The target is an HTH arsR-type domain-containing protein from unclassified Ensifer.

Target sequence: MSGWSEDRARDAAQFLQAIAHPTRLLLLLLLTERQLPASKLARAVGVSQPAAFRHLRRLAEVGILSVSSKTTSMTFAIASPETMRVLLEMKAALSAQL

Starting minibinder sequence: MDIEELLDEMEKNGGDEEEQAFQFAIQVAKGEVSEEDAEEFAELIHERAKKQGLKPRSKESLLRALKKYRSKFKNGKIKYFNKKSQ

A model of the two together, with the target as the first chain:
């Protein structure tokens, strides 16, 4: 059996809780396609830039997103290939059911 | 890097005080600004928000946000990535 501790399960739950929000899910689906700045993400999902930033920060804090900046803007990306794989499988499974 | 110029650039991108604090932490992680400039940067954010007729966060609240984000970059909870070069 894999060695899952209670602490690991708690961390995994926090990861899943960060995904379980309609706006954050839409942001993640956009980010599976390309890296994007907060301003473009906000426009794409129809929320204010401060609201989009708060969602993006939440996702970064649990390790789902990484962040970069050019001199004048922040860019967010899916943090790892493993996270990308999970998101793409979830997208595919949910699209088939819904 | 000149803290005032950095804030000028951030304001062109439309970020609020929380976004500006987060961006400062990114610049510290990049080595472009010193963590020791945090108090000066928090003061600049506060004074500029006040001049614009906004309801600014206190300097203490802004400094707490800056230190919080710095800690998260230092401990790896938030990851910075470099863009690939050709």
């Amino acid at each position: 059996m894999s060695g899952w501790s209670e602490d690991r399960a708690r961390d995994a739950a926090q990861f899943l809780q960060a995904i379980a929000h309609p706006t954050r899910l839409l942001l993640l689906l956009l980010l599976t396609e390309r890296q994007l700045p907060a301003s473009k993400l906000a426009r794409a999902v129809g929320v204010s830039q401060p609201a989009a930033f708060r969602h993006l920060r939440r996702l970064a804090e649990v390790g789902i997103l990484s962040v970069s900046s050019k001199t004048t803007s922040m860019t967010f990306a899916i943090a790892s290939p493993e996270t990308m794989r999970v998101l793409l499988e979830m997208k595919a499974a949910l699209s088939a059911q819904l | 890097m000149d803290i005032e110029e950095l804030l000028d650039e951030m304001e062109k991108n439309g970020g609020d005080e929380e976004e500006q604090a987060f961006q400062f932490a990114i610049q510290v992680a990049k080595g472009e600004v010193s963590e020791e400039d945090a108090e000066e940067f928090a003061e600049l954010i506060h004074e500029r928000a006040k001049k614009q007729g906004l309801k600014p966060r206190s300097k203490e609240s802004l400094l707490r946000a800056l230190k919080k984000y710095r800690s998260k970059f230092k401990n790896g909870k938030i990851k910075y990535f470099n863009k690939k070069s050709q």

All structures and shifts in binding described here are computational predictions, and none has been checked by experiment.

## Mutant 1: F22Q and K79R

Q: The starting binder is the first template. Its Phe22, in helix 2, rests on target Phe53, Val67 and Met74, while its loop residue Lys79 shares a backbone hydrogen bond with target Val67. What do F22Q and K79R do?

A: Predicted binding is greatly reduced, and the mutant cannot be placed on the target with confidence. Arginine can make the same backbone bond as lysine, so the likelier cause is polar glutamine on a hydrophobic patch, though the two changes are not separated.

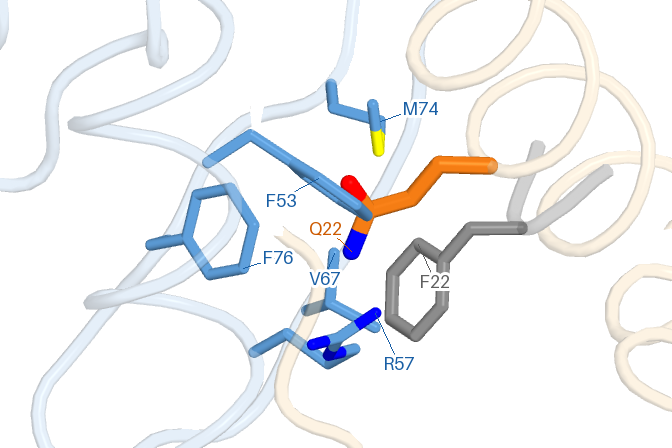
F22Q, overlaid on the template's pose, near target Phe53, Val67 and Met74, with the old side chain gray, the new one orange and target residues blue. Dashes in these pictures mark polar contacts in a single prediction; only those that persist from model to model count as bonds in the text.

## Mutant 2: N13D and E18R

Q: Binder Asn13, in helix 1, hydrogen-bonds to target Gln49 and the backbone of target Thr72. Binder Glu18, in helix 2, forms a salt bridge with target Arg57. How does the template respond to N13D and E18R?

A: Computed binding goes down sharply. Both new residues only graze the target, and binder Asp16 leaves target Pro50. Aspartate lacks asparagine's side-chain hydrogen-bond donor, and Arg18 replaces attraction to target Arg57 with possible repulsion. Either could be responsible.

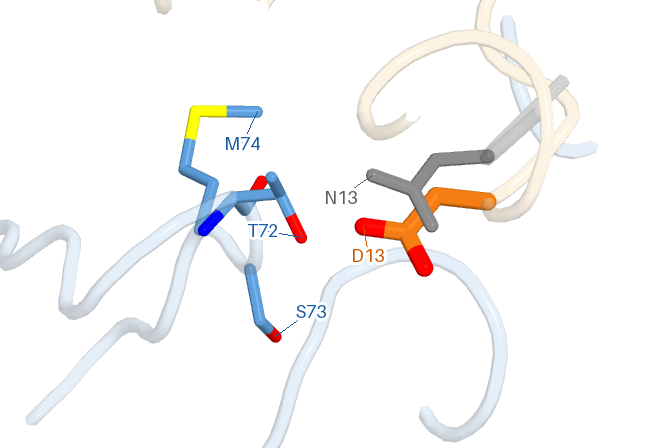
N13D beside target Thr72, Ser73 and Met74.

## Mutant 3: Y69D

Q: Binder Tyr69, in helix 4, lies against target Arg57 and hydrogen-bonds to it. What is the effect of Y69D?

A: This change is expected to reduce affinity greatly, and no reliable bound structure emerges. A negative charge might seem a good partner for arginine, but aspartate is much shorter than tyrosine and has no ring to pack with. Reach and surface probably matter more here than charge.

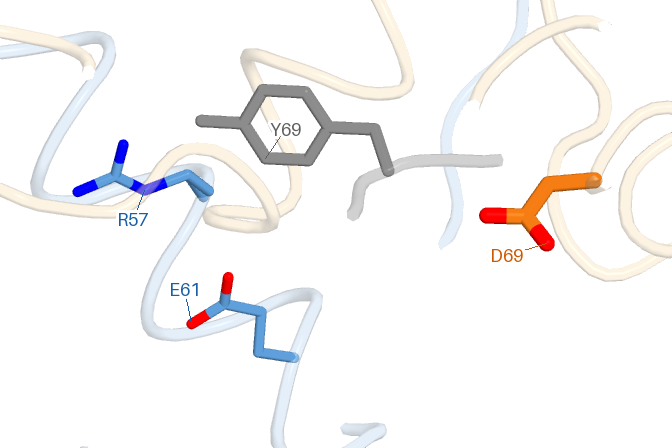
Y69D, overlaid on the template's pose, near target Arg57 and Glu61.

## Mutant 4: G14A and F22L

Q: Binder Gly14, in a loop, hardly reaches target Gln49, whereas binder Phe22 sits on target Phe53, Val67 and Met74. What happens with G14A and F22L?

A: Predicted binding is much reduced, with no dependable placement of the binder. Leucine is hydrophobic but may cover the patch less well than a flat ring. Alanine could also strain a loop that relies on glycine's flexibility.

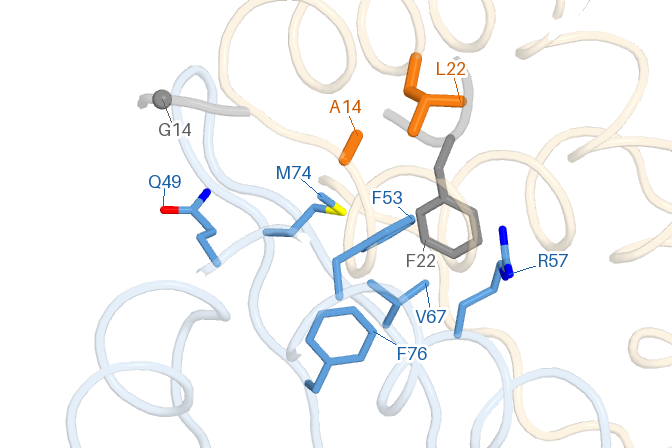
F22L and G14A, overlaid on the template's pose, with target Gln49, Phe53, Val67 and Met74.

## Mutant 5: G15Q and K84D

Q: Two binder loop residues make little contact: Gly15 brushes target Gln49, and Lys84 has no stable partner. What comes of G15Q and K84D?

A: Predicted binding is improved, and this mutant becomes the template. Gln15 hydrogen-bonds to the backbone of target Thr72, while Asp84 still has no lasting contact. Binder Lys79 and Lys83 also settle against target Ser66 and Thr75, respectively. The added bond may help, but so may the altered charge of the binder's tail.

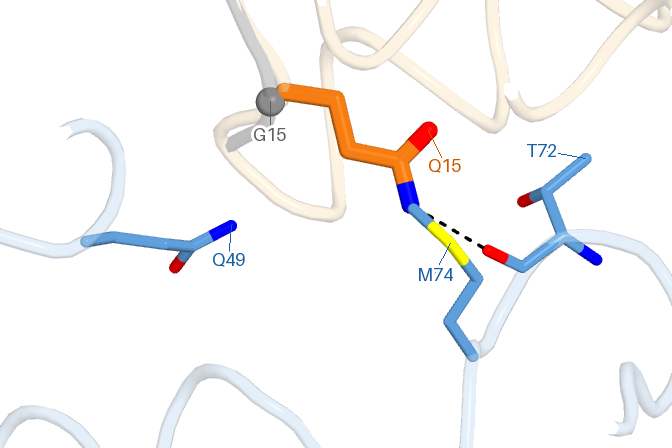
G15Q with target Gln49, Thr72 and Met74.

## Mutant 6: K83L

Q: Binder Lys83, in the loop after the binder's strand, touches target Thr75 and hydrogen-bonds to it. How does K83L fare?

A: Predicted binding is essentially unchanged, so the template keeps lysine. Leu83 lies along target Ser68, Ser69, Lys70 and Thr75. The wider packing may just offset the missing hydrogen bond and a lost contact between binder Asp16 and target Pro50.

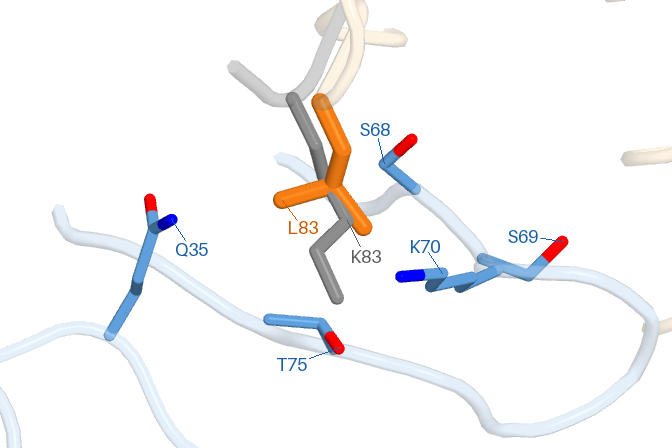
K83L among target Ser68, Ser69, Lys70 and Thr75.

## Mutant 7: F81I and N82D

Q: In the binder's strand, Phe81 touches target Gln35, Ser66, Val67, Ser68 and Ala77, and its backbone hydrogen-bonds to target Val67 and Ser68. Binder Asn82 only skims target Ser68. What follows from F81I and N82D?

A: Computed binding goes up, making this the new template. Ile81 retains the backbone bond to target Val67 but not the ring's packing, and Asp82 has no persistent contact. Binder Tyr80 now rests on target Val67. The contacts do not readily explain the gain. One possibility is that β-branched isoleucine favors the extended shape needed for strand pairing.

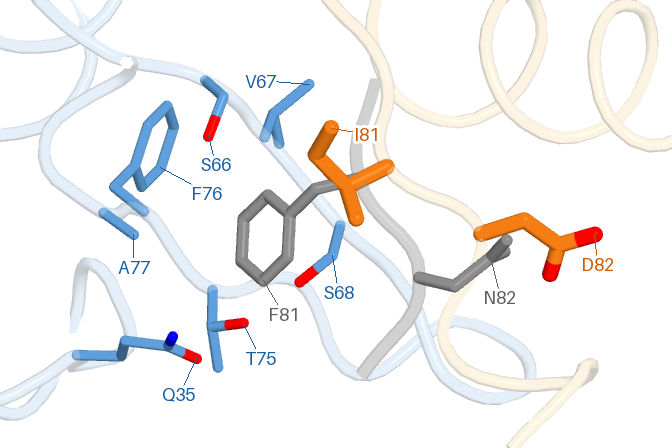
F81I and N82D with target Gln35, Ser66, Val67 and Ser68.

## Mutant 8: Q23H and K30N

Q: In binder helix 2, Gln23 packs against target Thr72 and Met74 and hydrogen-bonds to target Ser69 and the Thr72 backbone. Binder Lys30 bonds to the backbone of target Ser69. What do Q23H and K30N do?

A: The pair is expected to reduce affinity substantially. His23 keeps the packing but bonds to the backbone of target Thr71 instead, and Asn30 loses regular contact. Binder Asn13 and Gln27 also lose bonds to this target loop. Its hydrogen-bond network probably depends on side chains of particular length and shape.

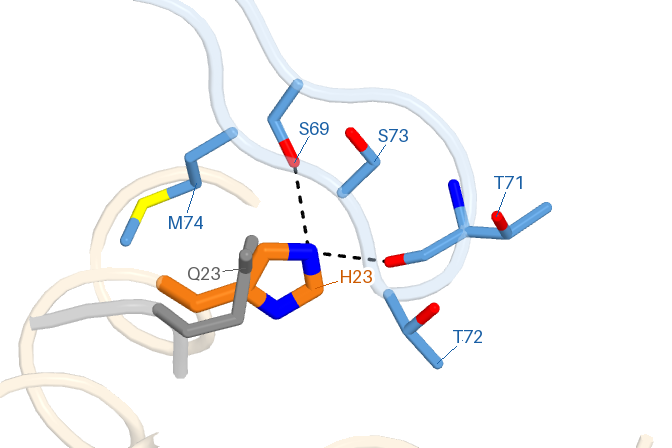
Q23H with target Ser69, Thr71, Thr72 and Met74.

## Mutant 9: F22Y and K83F

Q: Binder Phe22 covers target Phe53, Val67 and Met74. Binder Lys83 now hydrogen-bonds to target Gln35 and leans on target Ser68. What is the result of F22Y and K83F?

A: There is a large drop in predicted binding. Tyr22 keeps the old contacts and adds target Arg57, while Phe83 touches both of lysine's partners without the hydrogen bond. The contacts alone do not account for so large a loss. Tyrosine's hydroxyl may be costly to bury, or the ring at binder position 83 may fit poorly.

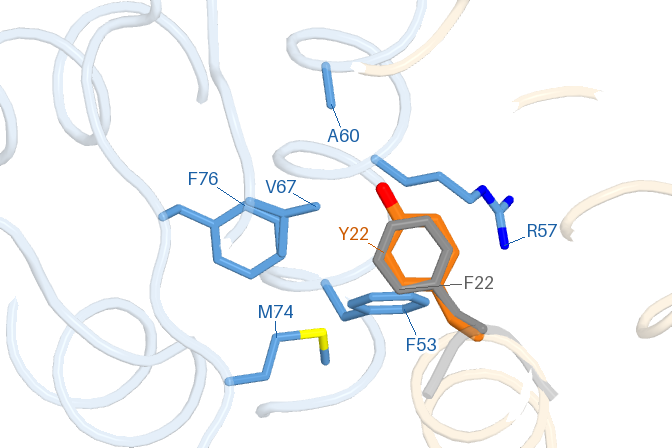
F22Y with target Phe53, Arg57, Val67 and Met74.

## Mutant 10: Q23I and K77H

Q: Binder Gln23 bonds to target Ser69 and Thr72 and lies against target Thr72 and Met74. Binder loop residue Lys77 only grazes target Ala60, Glu61 and Gly63. How do Q23I and K77H affect the template?

A: Predicted binding is reduced. His77 remains peripheral, but Ile23 touches only target Met74, and binder Ile26 loses its packing on target Val67 and Met74. Removing glutamine's hydrogen bonds seems the likelier cause and may shift helix 2.

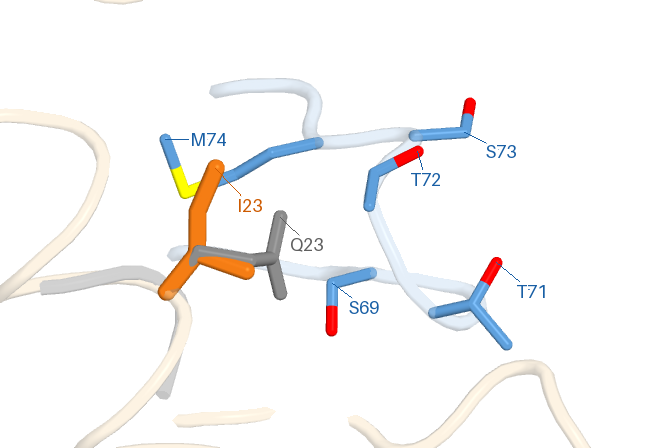
Q23I near target Ser69, Thr72 and Met74.

## Mutant 11: Q15S and F22L

Q: Binder Gln15 bonds to the backbone of target Thr72, and binder Phe22 spans target Phe53, Val67 and Met74. What happens with Q15S and F22L?

A: Computed binding goes down steeply. Ser15 loses the bond and merely brushes target Gln49. Leu22 still meets target Phe53 and Met74 but misses Val67. Both new side chains probably fall short of their former partners. The result agrees with mutant 4, although neither tests F22L alone.

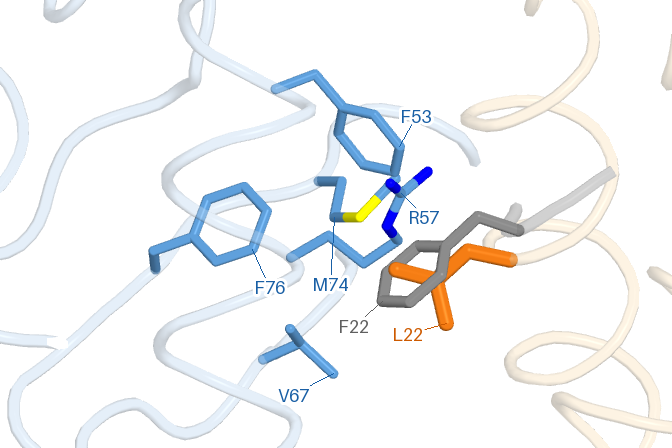
F22L with target Phe53, Val67 and Met74.

## Mutant 12: K72L

Q: Binder Lys72, in helix 4, packs against target Glu61 and forms a salt bridge with it. What does K72L do?

A: Computed binding stays about level, and the change is not kept. Leu72 preserves the packing, and binder Lys79 gains a bond to the backbone of target Ala79. The salt bridge may be worth little, as is common where water competes for the charges, or the new bond may compensate.

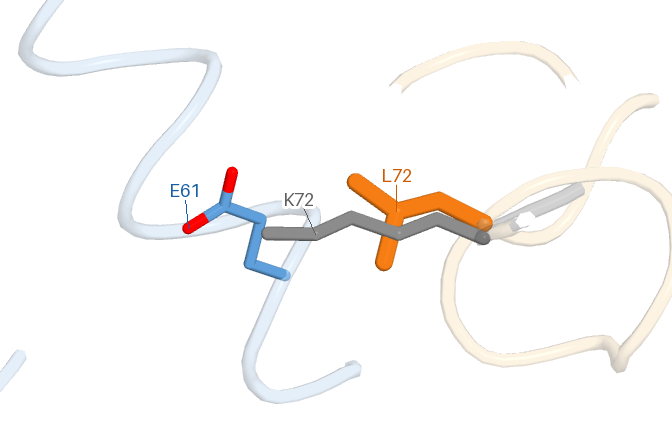
K72L beside target Glu61.

## Mutant 13: K83L

Q: In the template, which has acquired Ile81 and Asp82 since mutant 6, binder Lys83 bonds to target Gln35 and rests on target Ser68. What does K83L do in this setting?

A: Here it is expected to enhance affinity, and the mutant becomes the template. Leu83 packs along target Ser68, Ser69 and Lys70 and forms a backbone-to-backbone bond with Ser69. Binder Lys30 gains bonds to target Ser69 and Thr71, although binder helix 1 loses several contacts with target Thr72. Leucine appears to extend the strand pairing, perhaps because the neighboring changes have repositioned the tail. The same change can thus act differently in different templates.

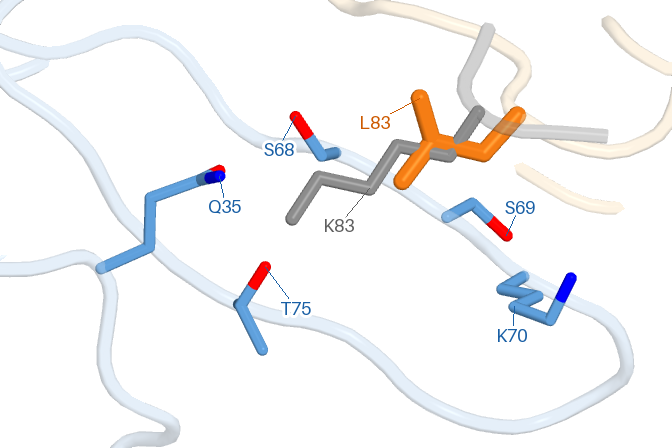
K83L with target Gln35, Ser68, Ser69 and Lys70.

## Mutant 14: K30Q and Y69N

Q: Binder Lys30 now lies against target Ser69 and bonds to it and to the backbone of target Thr71. Binder Tyr69 packs on and bonds to target Arg57. What comes of K30Q and Y69N?

A: Predicted binding is strongly reduced. Gln30 scarcely reaches target Ser69, and Asn69 keeps a bond to target Arg57 but loses the packing. Binder Ile81 also loses its backbone bond with target Ser69. Both changes may contribute. Taken with mutant 3, this suggests that a small polar group cannot replace the tyrosine ring.

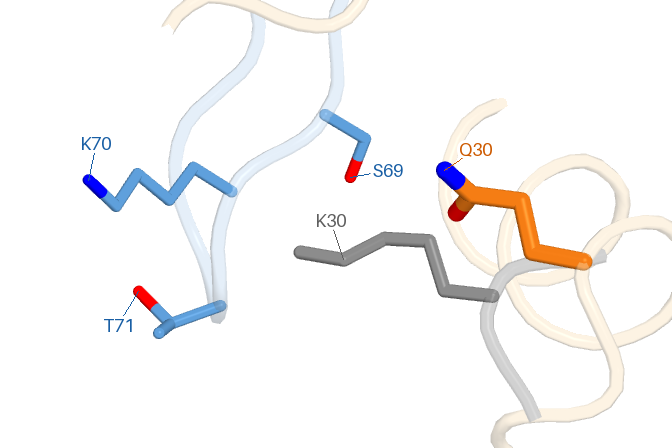
K30Q near target Ser69, Lys70 and Thr71.

## Mutant 15: I26Y and K30H

Q: Binder Ile26, in helix 2, sits on target Val67 and Met74. One turn along, binder Lys30 bonds to target Ser69 and Thr71. How do I26Y and K30H fare?

A: Together they are expected to reduce affinity by a wide margin. Tyr26 keeps isoleucine's partners and adds target Ser69, but His30 makes no stable contact. Binder Gln27 and Ile81 lose bonds to target Thr71 and Ser69, respectively. The bulky tyrosine may crowd the site, and histidine probably lacks lysine's reach.

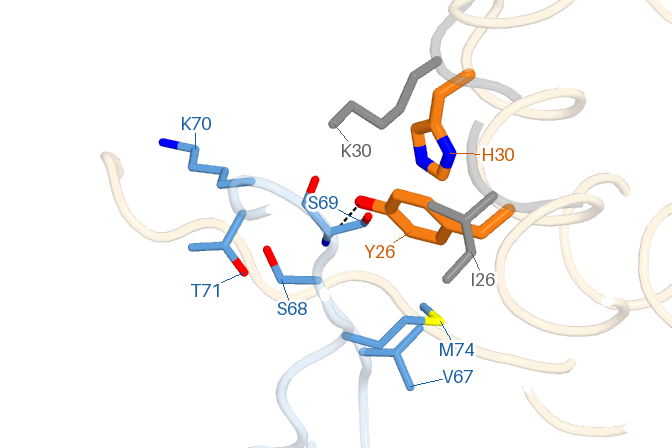
I26Y and K30H with target Val67, Ser69, Thr71 and Met74.

## Mutant 16: Q23M

Q: Binder Gln23 hydrogen-bonds to the backbone of target Thr72 and touches target Met74. What is the effect of Q23M?

A: Computed binding goes down, so glutamine stays. Met23 packs against target Thr72 and Met74 but makes no hydrogen bond. Binder Lys30 slips off target Ser69, and binder Ile26 off target Met74. Because methionine is similar in size, this single change suggests that glutamine's amide matters, consistent with the histidine and isoleucine results.

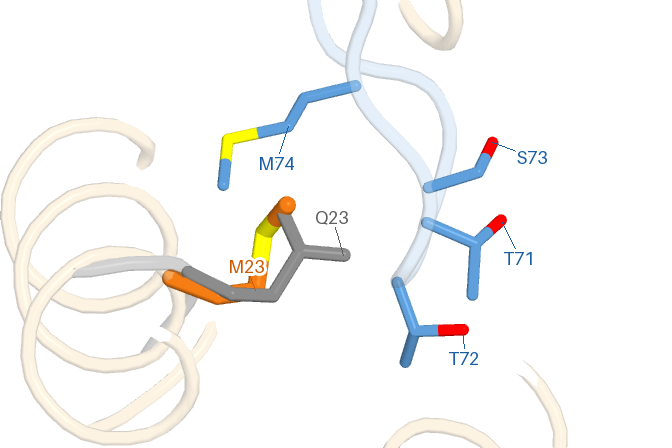
Q23M with target Thr71, Thr72 and Met74.

## The final design

The best design is mutant 13, which carries G15Q, F81I, N82D, K83L and K84D. Its predicted binding is greatly improved over the start, and its interface is modelled with confidence.

Final sequence: MDIEELLDEMEKNGQDEEEQAFQFAIQVAKGEVSEEDAEEFAELIHERAKKQGLKPRSKESLLRALKKYRSKFKNGKIKYIDLDSQ

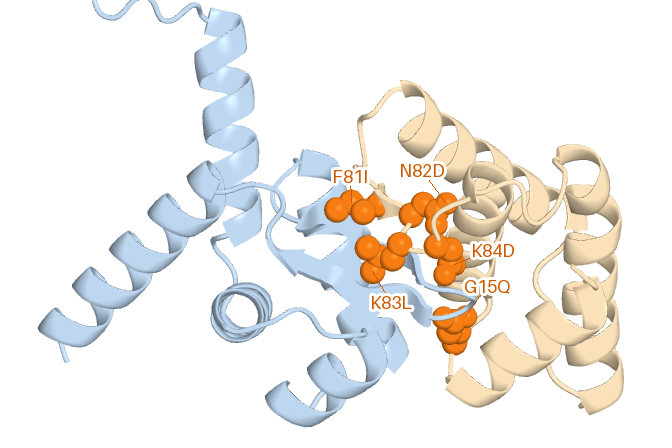
The final complex, with the target pale blue, the binder pale orange and side chains that differ from the start as orange spheres.

## What the predictions favor

The predictions favor hydrophobic cover for target Phe53, Val67 and Met74, supplied by binder Phe22 and Ile26. Every mutant that replaces either has much lower predicted binding, though each also carries a second change. At target Arg57, they favor the ring of binder Tyr69 and the negative charge of binder Glu18. The salt bridge from binder Lys72 to target Glu61 appears dispensable.

The target stretch from Ser69 to Thr72 suits long hydrogen-bond donors, namely binder Gln23, Gln27 and Lys30. Binder Gln15 arrives with a predicted gain, but its bond to this stretch is absent from the final model.

Along the target's strand, the predictions favor backbone pairing from binder Lys79, Ile81 and Leu83 to target Val67 and Ser69. Leucine helps only once binder Ile81 and Asp82 are present, and binder Asp84 ends up against target Lys70 and Thr71.

The changes to avoid, by these predictions, are polar or smaller side chains at binder position 22, short polar ones at 69, nonpolar ones at 23 and shorter ones at 30. A positive charge at binder position 18 and extra bulk at 26 also look risky.